# Designing a minibinder against prefoldin subunit alpha

The target is prefoldin subunit alpha from Candidatus Pacearchaeota.

Target sequence: MKEKNEIDAEKIFQLKLFEKRINELQQQIQVIEEKINEIEYLKNGLDEIENSNDKEILSQIGPGIFVKTKLIENKKVFVDIGSKNICEKSIEEAKEFLTRQIKKIRDVREELVEEIEKIIKNLQEGKF

Starting binder: DDDDDKELIKAMLEIILLLAKIVLIKINGASSDNAEEAEAELERLGKELKEKRGKLREMLKKKQ

Folding the sequences together gives this model.
Amino acid sequence: MKEKNEIDAEKIFQLKLFEKRINELQQQIQVIEEKINEIEYLKNGLDEIENSNDKEILSQIGPGIFVKTKLIENKKVFVDIGSKNICEKSIEEAKEFLTRQIKKIRDVREELVEEIEKIIKNLQEGKF
Amino acid sequence: DDDDDKELIKAMLEIILLLAKIVLIKINGASSDNAEEAEAELERLGKELKEKRGKLREMLKKKQ
């Protein structure tokens, strides 16, 4: 009687923890996918810069506020490679750097997907 | 009494497995050739999830 009721309560609590974890993993994966999309968009922007010659562009200085600027250099960019270490890179080198960042982020995404799959396996093999 | 707890656990397990399936389809469907089929499956599973969550909510009201 007492032992059985405690087991059922523990199972219910454990199931709630799994549901919470799946929701957290989904949210983390969604953030990761948004970051990947932002980096892909940035790579496309690098191509547009490389194809520009003395073009006037709109540069964003805050949410919804832009200023007109003139592109001085279209063959090289300055990239923060970590901890405010700014490195000059060609457009192609910058795209390669961004591609490596996407790969690292995708590897993290796969770890999160594997955790979801592990949760499913545990639930199917559990005594419920 | 004991049957109610067993039914609650079963309902929760079904919801969690369905949620996990939906999440995996969303993740794979974003890069899949069959995006239209994935979207149709997600709509079907979403309705099923909503129904199962409604049933769980009613079970929890009875156990107050």

All structures and binding outcomes here are computer predictions rather than measurements.

## 1. Positions 9 and 23

The first candidate changes I to D at position 9 and V to T at position 23 of the binder's first helix. I9 rests against target D8, K11, I12 and F128, and V23 against target Q26.

The predicted interaction with the target suffers greatly, so the starting binder remains the working design. No reliable pose emerges. Both mutations add polarity, and an aspartate beside target D8 may be repelled, but their effects cannot be separated.

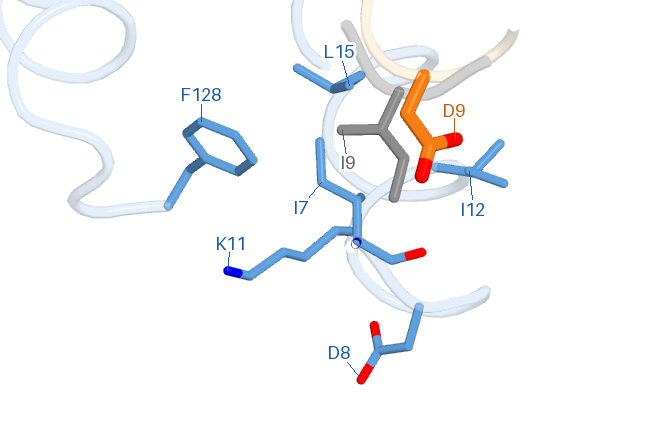
I to D at position 9 near target D8, K11, I12 and F128, with the old side chain gray, the new one orange and target residues blue. In every panel, a dashed line is a polar contact in that particular model; the text goes by what most predictions agree on, which may be fewer bonds.

## 2. Positions 17 and 26

The mutations are L to I at position 17 and K to R at position 26. L17 contacts target I120 and L123, while K26 only grazes target Q26.

This candidate is probably indistinguishable from the working design in predicted binding and is not kept. I17 retains only target L123, and R26 stays peripheral. Both swaps preserve side-chain character, which may explain the tolerance.

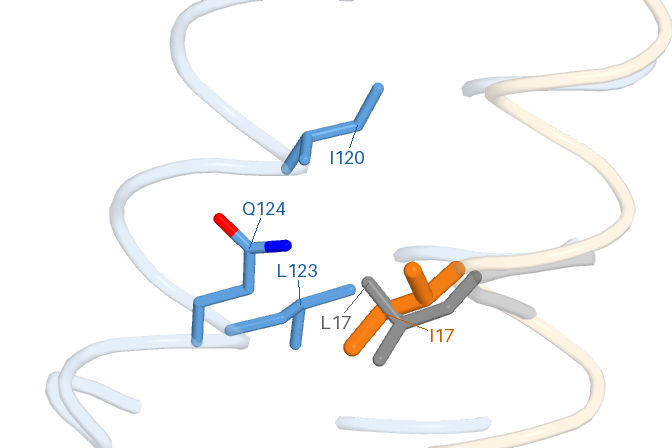
L to I at position 17, with target I120, L123 and Q124.

## 3. Positions 8 and 24

Here L changes to I at position 8, and L to N at position 24. L8 brushes target I12, whereas L24 lies against target I116, E117 and I120.

As a result, much of the predicted affinity is lost, and the model cannot place the binder with confidence. The likelier cause is N24, whose amide would suit the target's isoleucines poorly, although it is not tested alone.

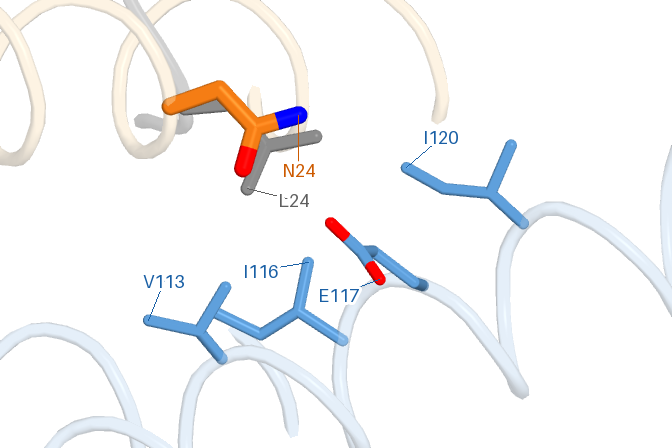
L to N at position 24, with target V113, I116, E117 and I120.

## 4. Position 16

A single mutation changes I to L at position 16, which sits against target L15, E19 and L123.

The modelled interaction suffers. L16 keeps the same neighbors, but farther along the helix binder I27 loses its backbone hydrogen bond to target R109. Since leucine and isoleucine differ only in branching, this site seems sensitive to shape.

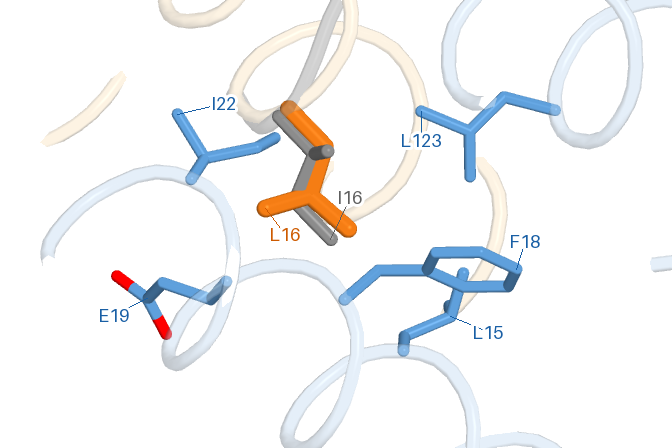
I to L at position 16, with target L15, E19 and L123.

## 5. Positions 12 and 16

This candidate combines M to L at position 12 with I to H at position 16. M12 contacts target I12, L15 and K16, next to the L15, E19 and L123 patch under binder I16.

The pair is flagged as probably far looser than the working design, with no dependable pose predicted. A polar ring may fit badly where even leucine is unfavorable, and losing methionine's flexible reach could contribute.

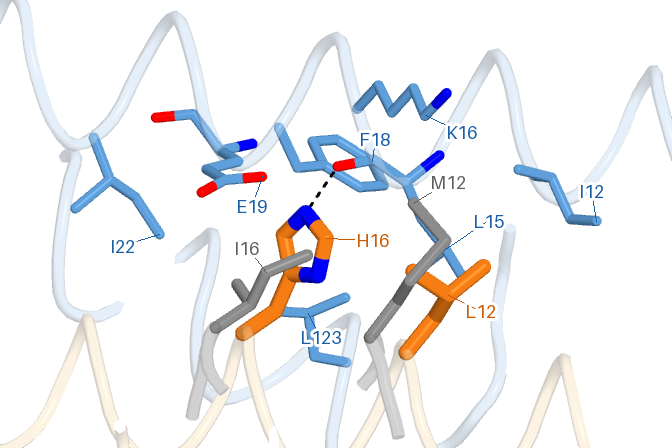
I to H at position 16 and M to L at position 12, with target I12, L15, K16, E19 and L123.

## 6. Positions 16 and 27

The mutations are I to R at position 16 and I to D at position 27. I16 covers target L15, E19 and L123. I27 touches target I29, R109 and V113, and its backbone hydrogen-bonds to R109.

Predicted affinity falls sharply, and the binder's placement becomes uncertain. Although each new charge has a possible partner in target E19 or R109, such pairing presumably cannot repay the loss of hydrophobic packing.

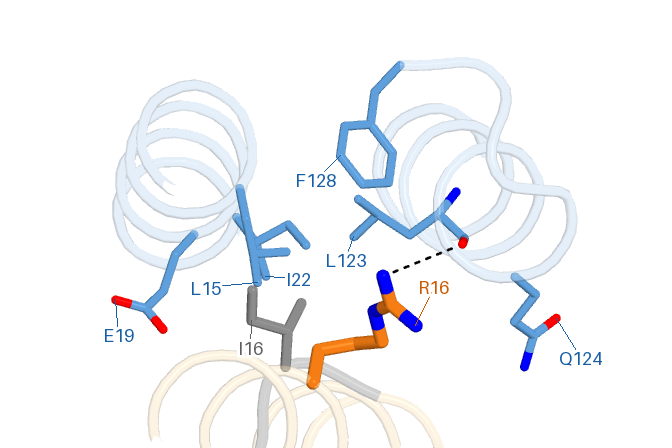
I to R at position 16, with target L15, E19, I22 and L123.

## 7. Position 17

This candidate changes only L to Q at position 17, where the leucine meets target I120 and L123.

The computed interaction suffers severely, leaving no trustworthy pose. Glutamine is close to leucine in size, so polarity is the likely problem: an amide against these hydrocarbon side chains would give up water without finding hydrogen-bond partners.

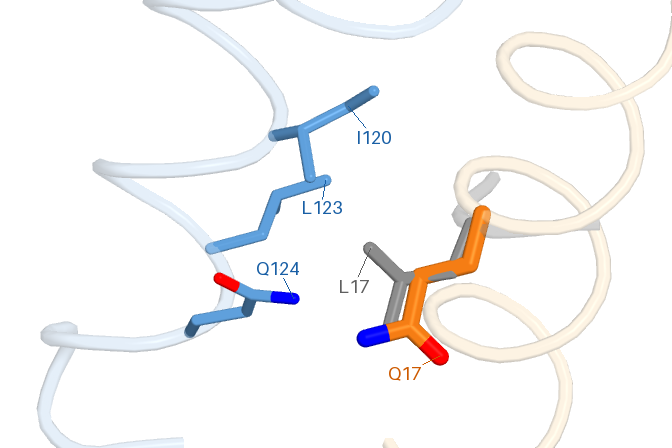
L to Q at position 17, with target I120, L123 and Q124.

## 8. Positions 23 and 30

Here V changes to I at position 23, and A to K at position 30. V23 leans on target Q26, and A30 has no consistent target contact.

The candidate is predicted to bind more tightly and becomes the working design. I23 still meets Q26, while K30 forms a salt bridge with target E33. Binder L24 loses contact with target E117, and binder I27 its backbone bond to R109. The larger hydrophobic side chain, the new charge pair or both could account for the gain.

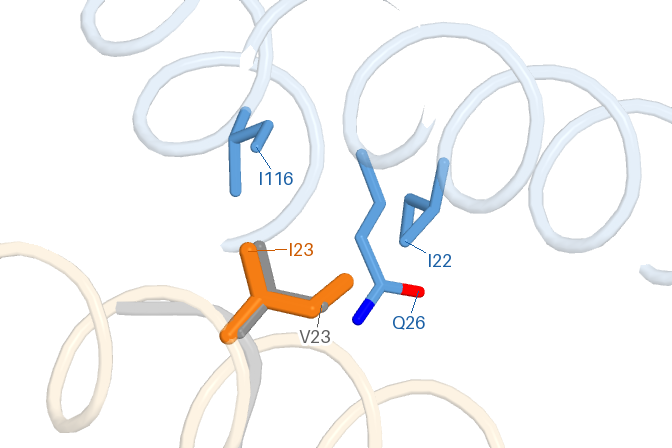
V to I at position 23, with target I22, Q26 and I116.

## 9. Position 31

The mutation is S to D at position 31, where the serine makes no lasting contact with the target.

As a result, predicted affinity is gained, and D31 joins the working design. It forms a salt bridge with target R109, while the bridge between R53, on the binder's second helix, and target E19 disappears. The aspartate probably helps by complementing a positive charge without displacing any hydrophobic contact.

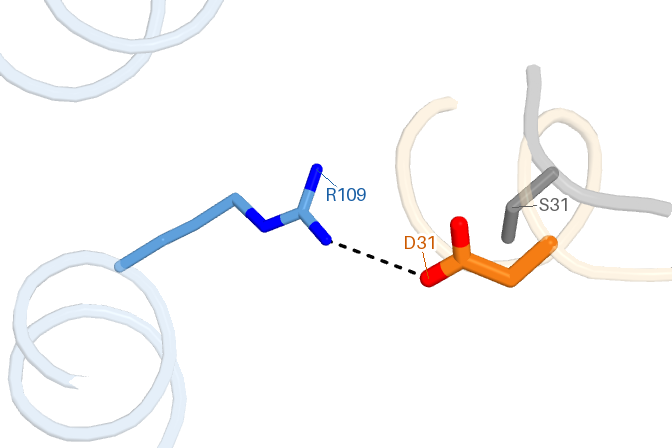
S to D at position 31, with target R109.

## 10. Positions 8 and 17

This candidate pairs L to F at position 8 with L to K at position 17. L8 skims target I12, and L17 now contacts target I120, L123 and Q124.

The predicted interaction suffers heavily, and no convincing complex forms. A charged lysine at position 17 plausibly meets the same difficulty as glutamine, though the bulk of F8 may also matter.

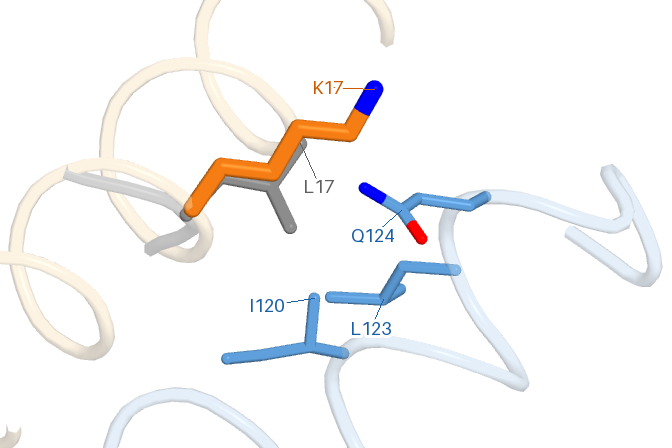
L to K at position 17, with target I120, L123 and Q124.

## 11. Position 17

The mutation is L to Y at position 17, again facing target I120, L123 and Q124.

Predicted binding is about level with the working design, which keeps its leucine. Y17 holds the same contacts. Elsewhere, binder L13 reaches target L15 and the R53 salt bridge returns, while binder L24 and I27 lose target I116 and V113, respectively. The site appears to accept varied shapes if they offer enough nonpolar surface.

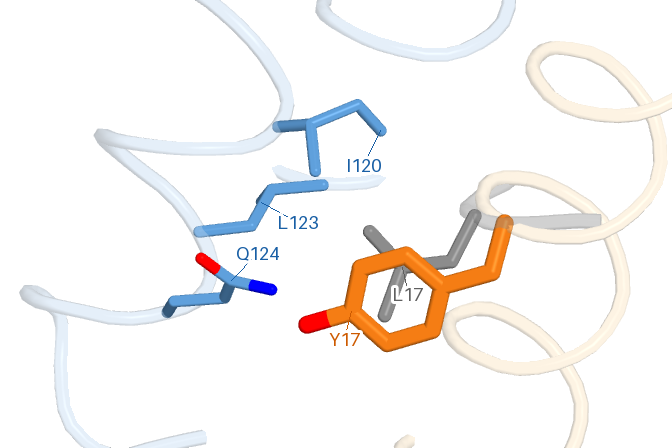
L to Y at position 17, with target I120, L123 and Q124.

## 12. Positions 23 and 27

This candidate changes I to L at both positions 23 and 27. I23 now contacts target Q26 and I116, and I27 contacts target I29 and V113.

Some predicted affinity is lost, and both isoleucines stay. Yet L23 adds target I29, L27 adds target R109 and L112, and binder L24 gains target I120. These contacts do not explain the decline.

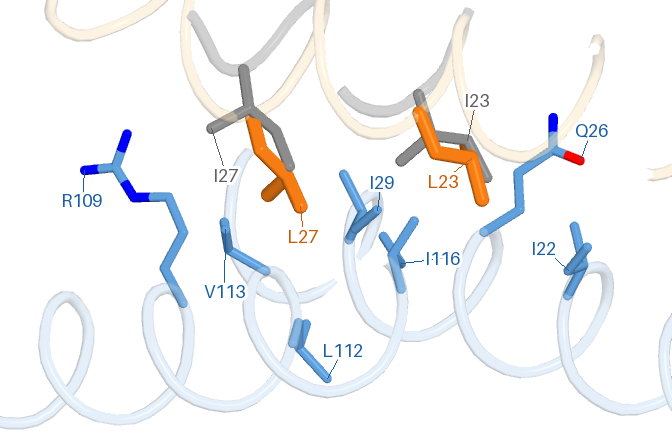
I to L at positions 23 and 27, with target Q26, I29, R109, L112, V113 and I116.

## 13. Positions 16 and 19

The mutations are I to V at position 16 and L to I at position 19. I16 rests on target L15, E19 and L123, while L19 lightly touches target E19, I22 and N23.

The modelled interaction suffers greatly. V16 no longer reaches target L15, and I19 settles against E19. Binder I9 also loses target L15 and binder I23 loses target I116, although L13 picks up L15 and the R53 bridge reappears. Valine may underfill its site, but I19 could share responsibility.

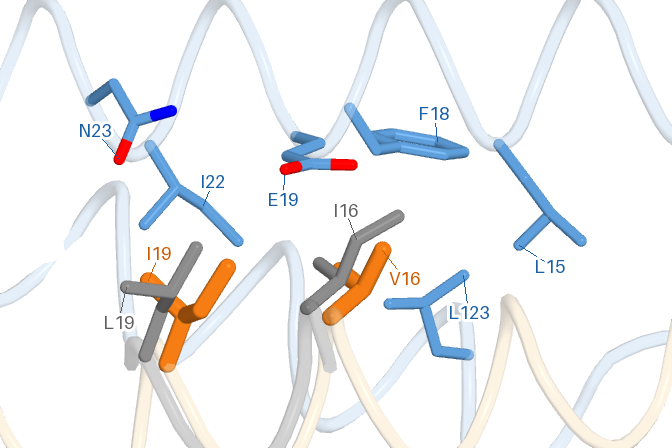
I to V at position 16 and L to I at position 19, with target L15, E19, I22, N23 and L123.

## 14. Positions 20 and 27

Here A changes to R at position 20, and I to A at position 27. A20 sits against target I120, and I27 against target I29 and V113.

The candidate is predicted to be far looser than the working design, and its pose is unresolved. Arginine may crowd a space suited to a methyl group, while alanine at position 27 would remove hydrophobic contact. Either could be decisive.

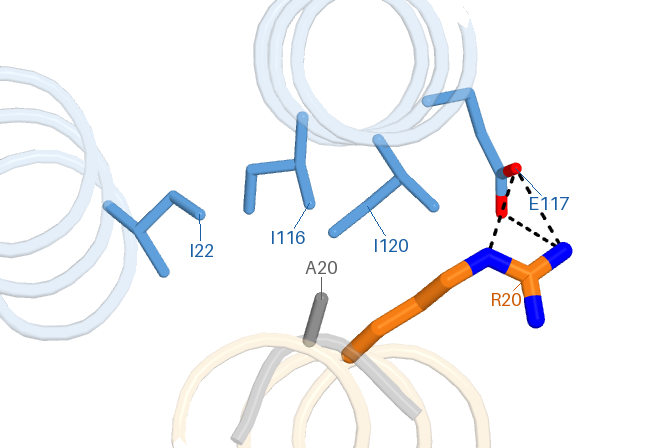
A to R at position 20, with target I22, I116, E117 and I120.

## 15. Position 23

A single mutation changes I to T at position 23, beside target Q26 and I116.

As a result, computed affinity drops, and I23 is retained. T23 touches the same residues, suggesting that a smaller, hydroxyl-bearing side chain covers them less favorably.

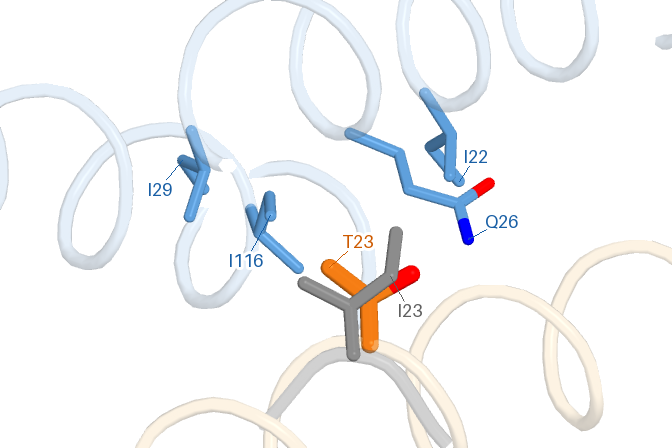
I to T at position 23, with target I22, Q26, I29 and I116.

## 16. Positions 6 and 27

This candidate combines K to D at position 6 with I to V at position 27. K6 lies near the similarly charged target K4, and I27 contacts target I29 and V113.

The predicted interaction benefits, and both mutations enter the working design. D6 forms a salt bridge with K4 as binder D2 loses its own, though it also approaches the negative target D8. V27 preserves the isoleucine's contacts, and binder I9 loses target L15. Turning repulsion into attraction is a plausible cause, but valine's contribution is not isolated.

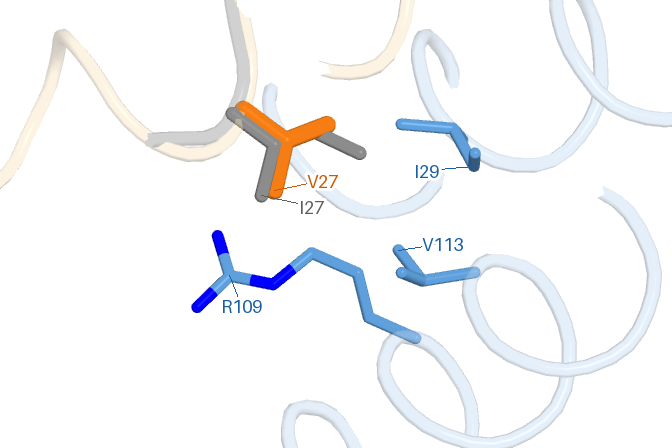
I to V at position 27, with target I29, R109 and V113.

## 17. Positions 17 and 19

The mutations are L to I at position 17 and L to K at position 19. L17 contacts target I120, L123 and Q124, and L19 contacts target I22.

Predicted binding is essentially unchanged, so the working design stands. I17 keeps only L123, while K19 forms a salt bridge with target E19 and a hydrogen bond with target N23. Binder L24 and V27 gain target V113 and R109, respectively, and binder L8 loses target I12. The new polar contacts may simply offset lost packing.

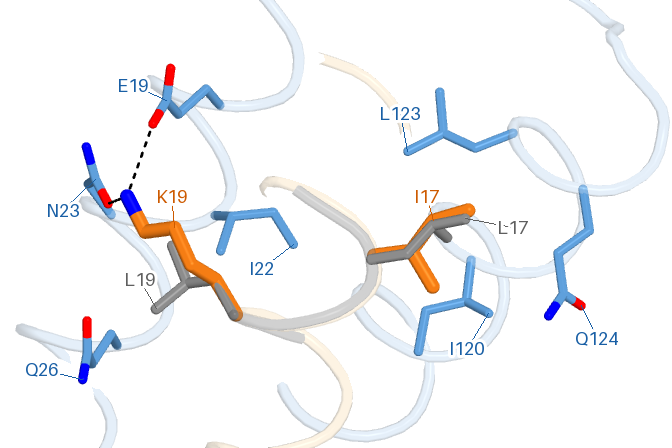
L to I at position 17 and L to K at position 19, with target E19, I22, N23, I120, L123 and Q124.

## The final design and the target's preferences

The best design is candidate 16, which carries D6, I23, V27, K30 and D31. It has a confidently modelled interface and is predicted to bind far better than the starting binder.

Final sequence: DDDDDDELIKAMLEIILLLAKIILIKVNGKDSDNAEEAEAELERLGKELKEKRGKLREMLKKKQ

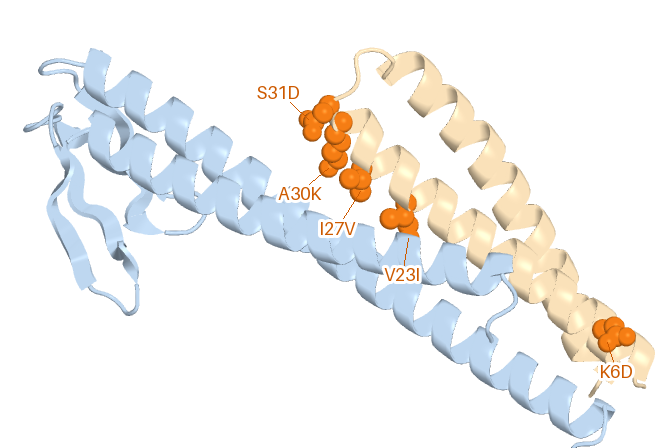
The final complex, with the target pale blue, the binder pale orange and side chains that differ from the start as orange spheres.

The predictions favor a hydrophobic stripe along the binder's first helix, laid against the target's helices. Position 16, facing target L15, E19 and L123, does best with isoleucine. Position 17, facing target I120 and L123, needs nonpolar surface and accepts leucine, isoleucine or tyrosine. Position 23 prefers isoleucine to threonine against target Q26 and I116. Evidence from paired mutations supports retaining binder I9, M12, a small A20 and L24, with valine or isoleucine at position 27.

Charges are favored toward the ends of this stripe: binder D6 opposite target K4, K30 opposite E33, and D31 near R109. Only D31 is shown to help on its own, and its salt bridge is not among the final model's contacts. Position 19 appears to tolerate lysine. The predictions argue most strongly against putting small polar or charged side chains, or long charged ones, into the hydrophobic stripe itself, even where an opposite charge lies nearby.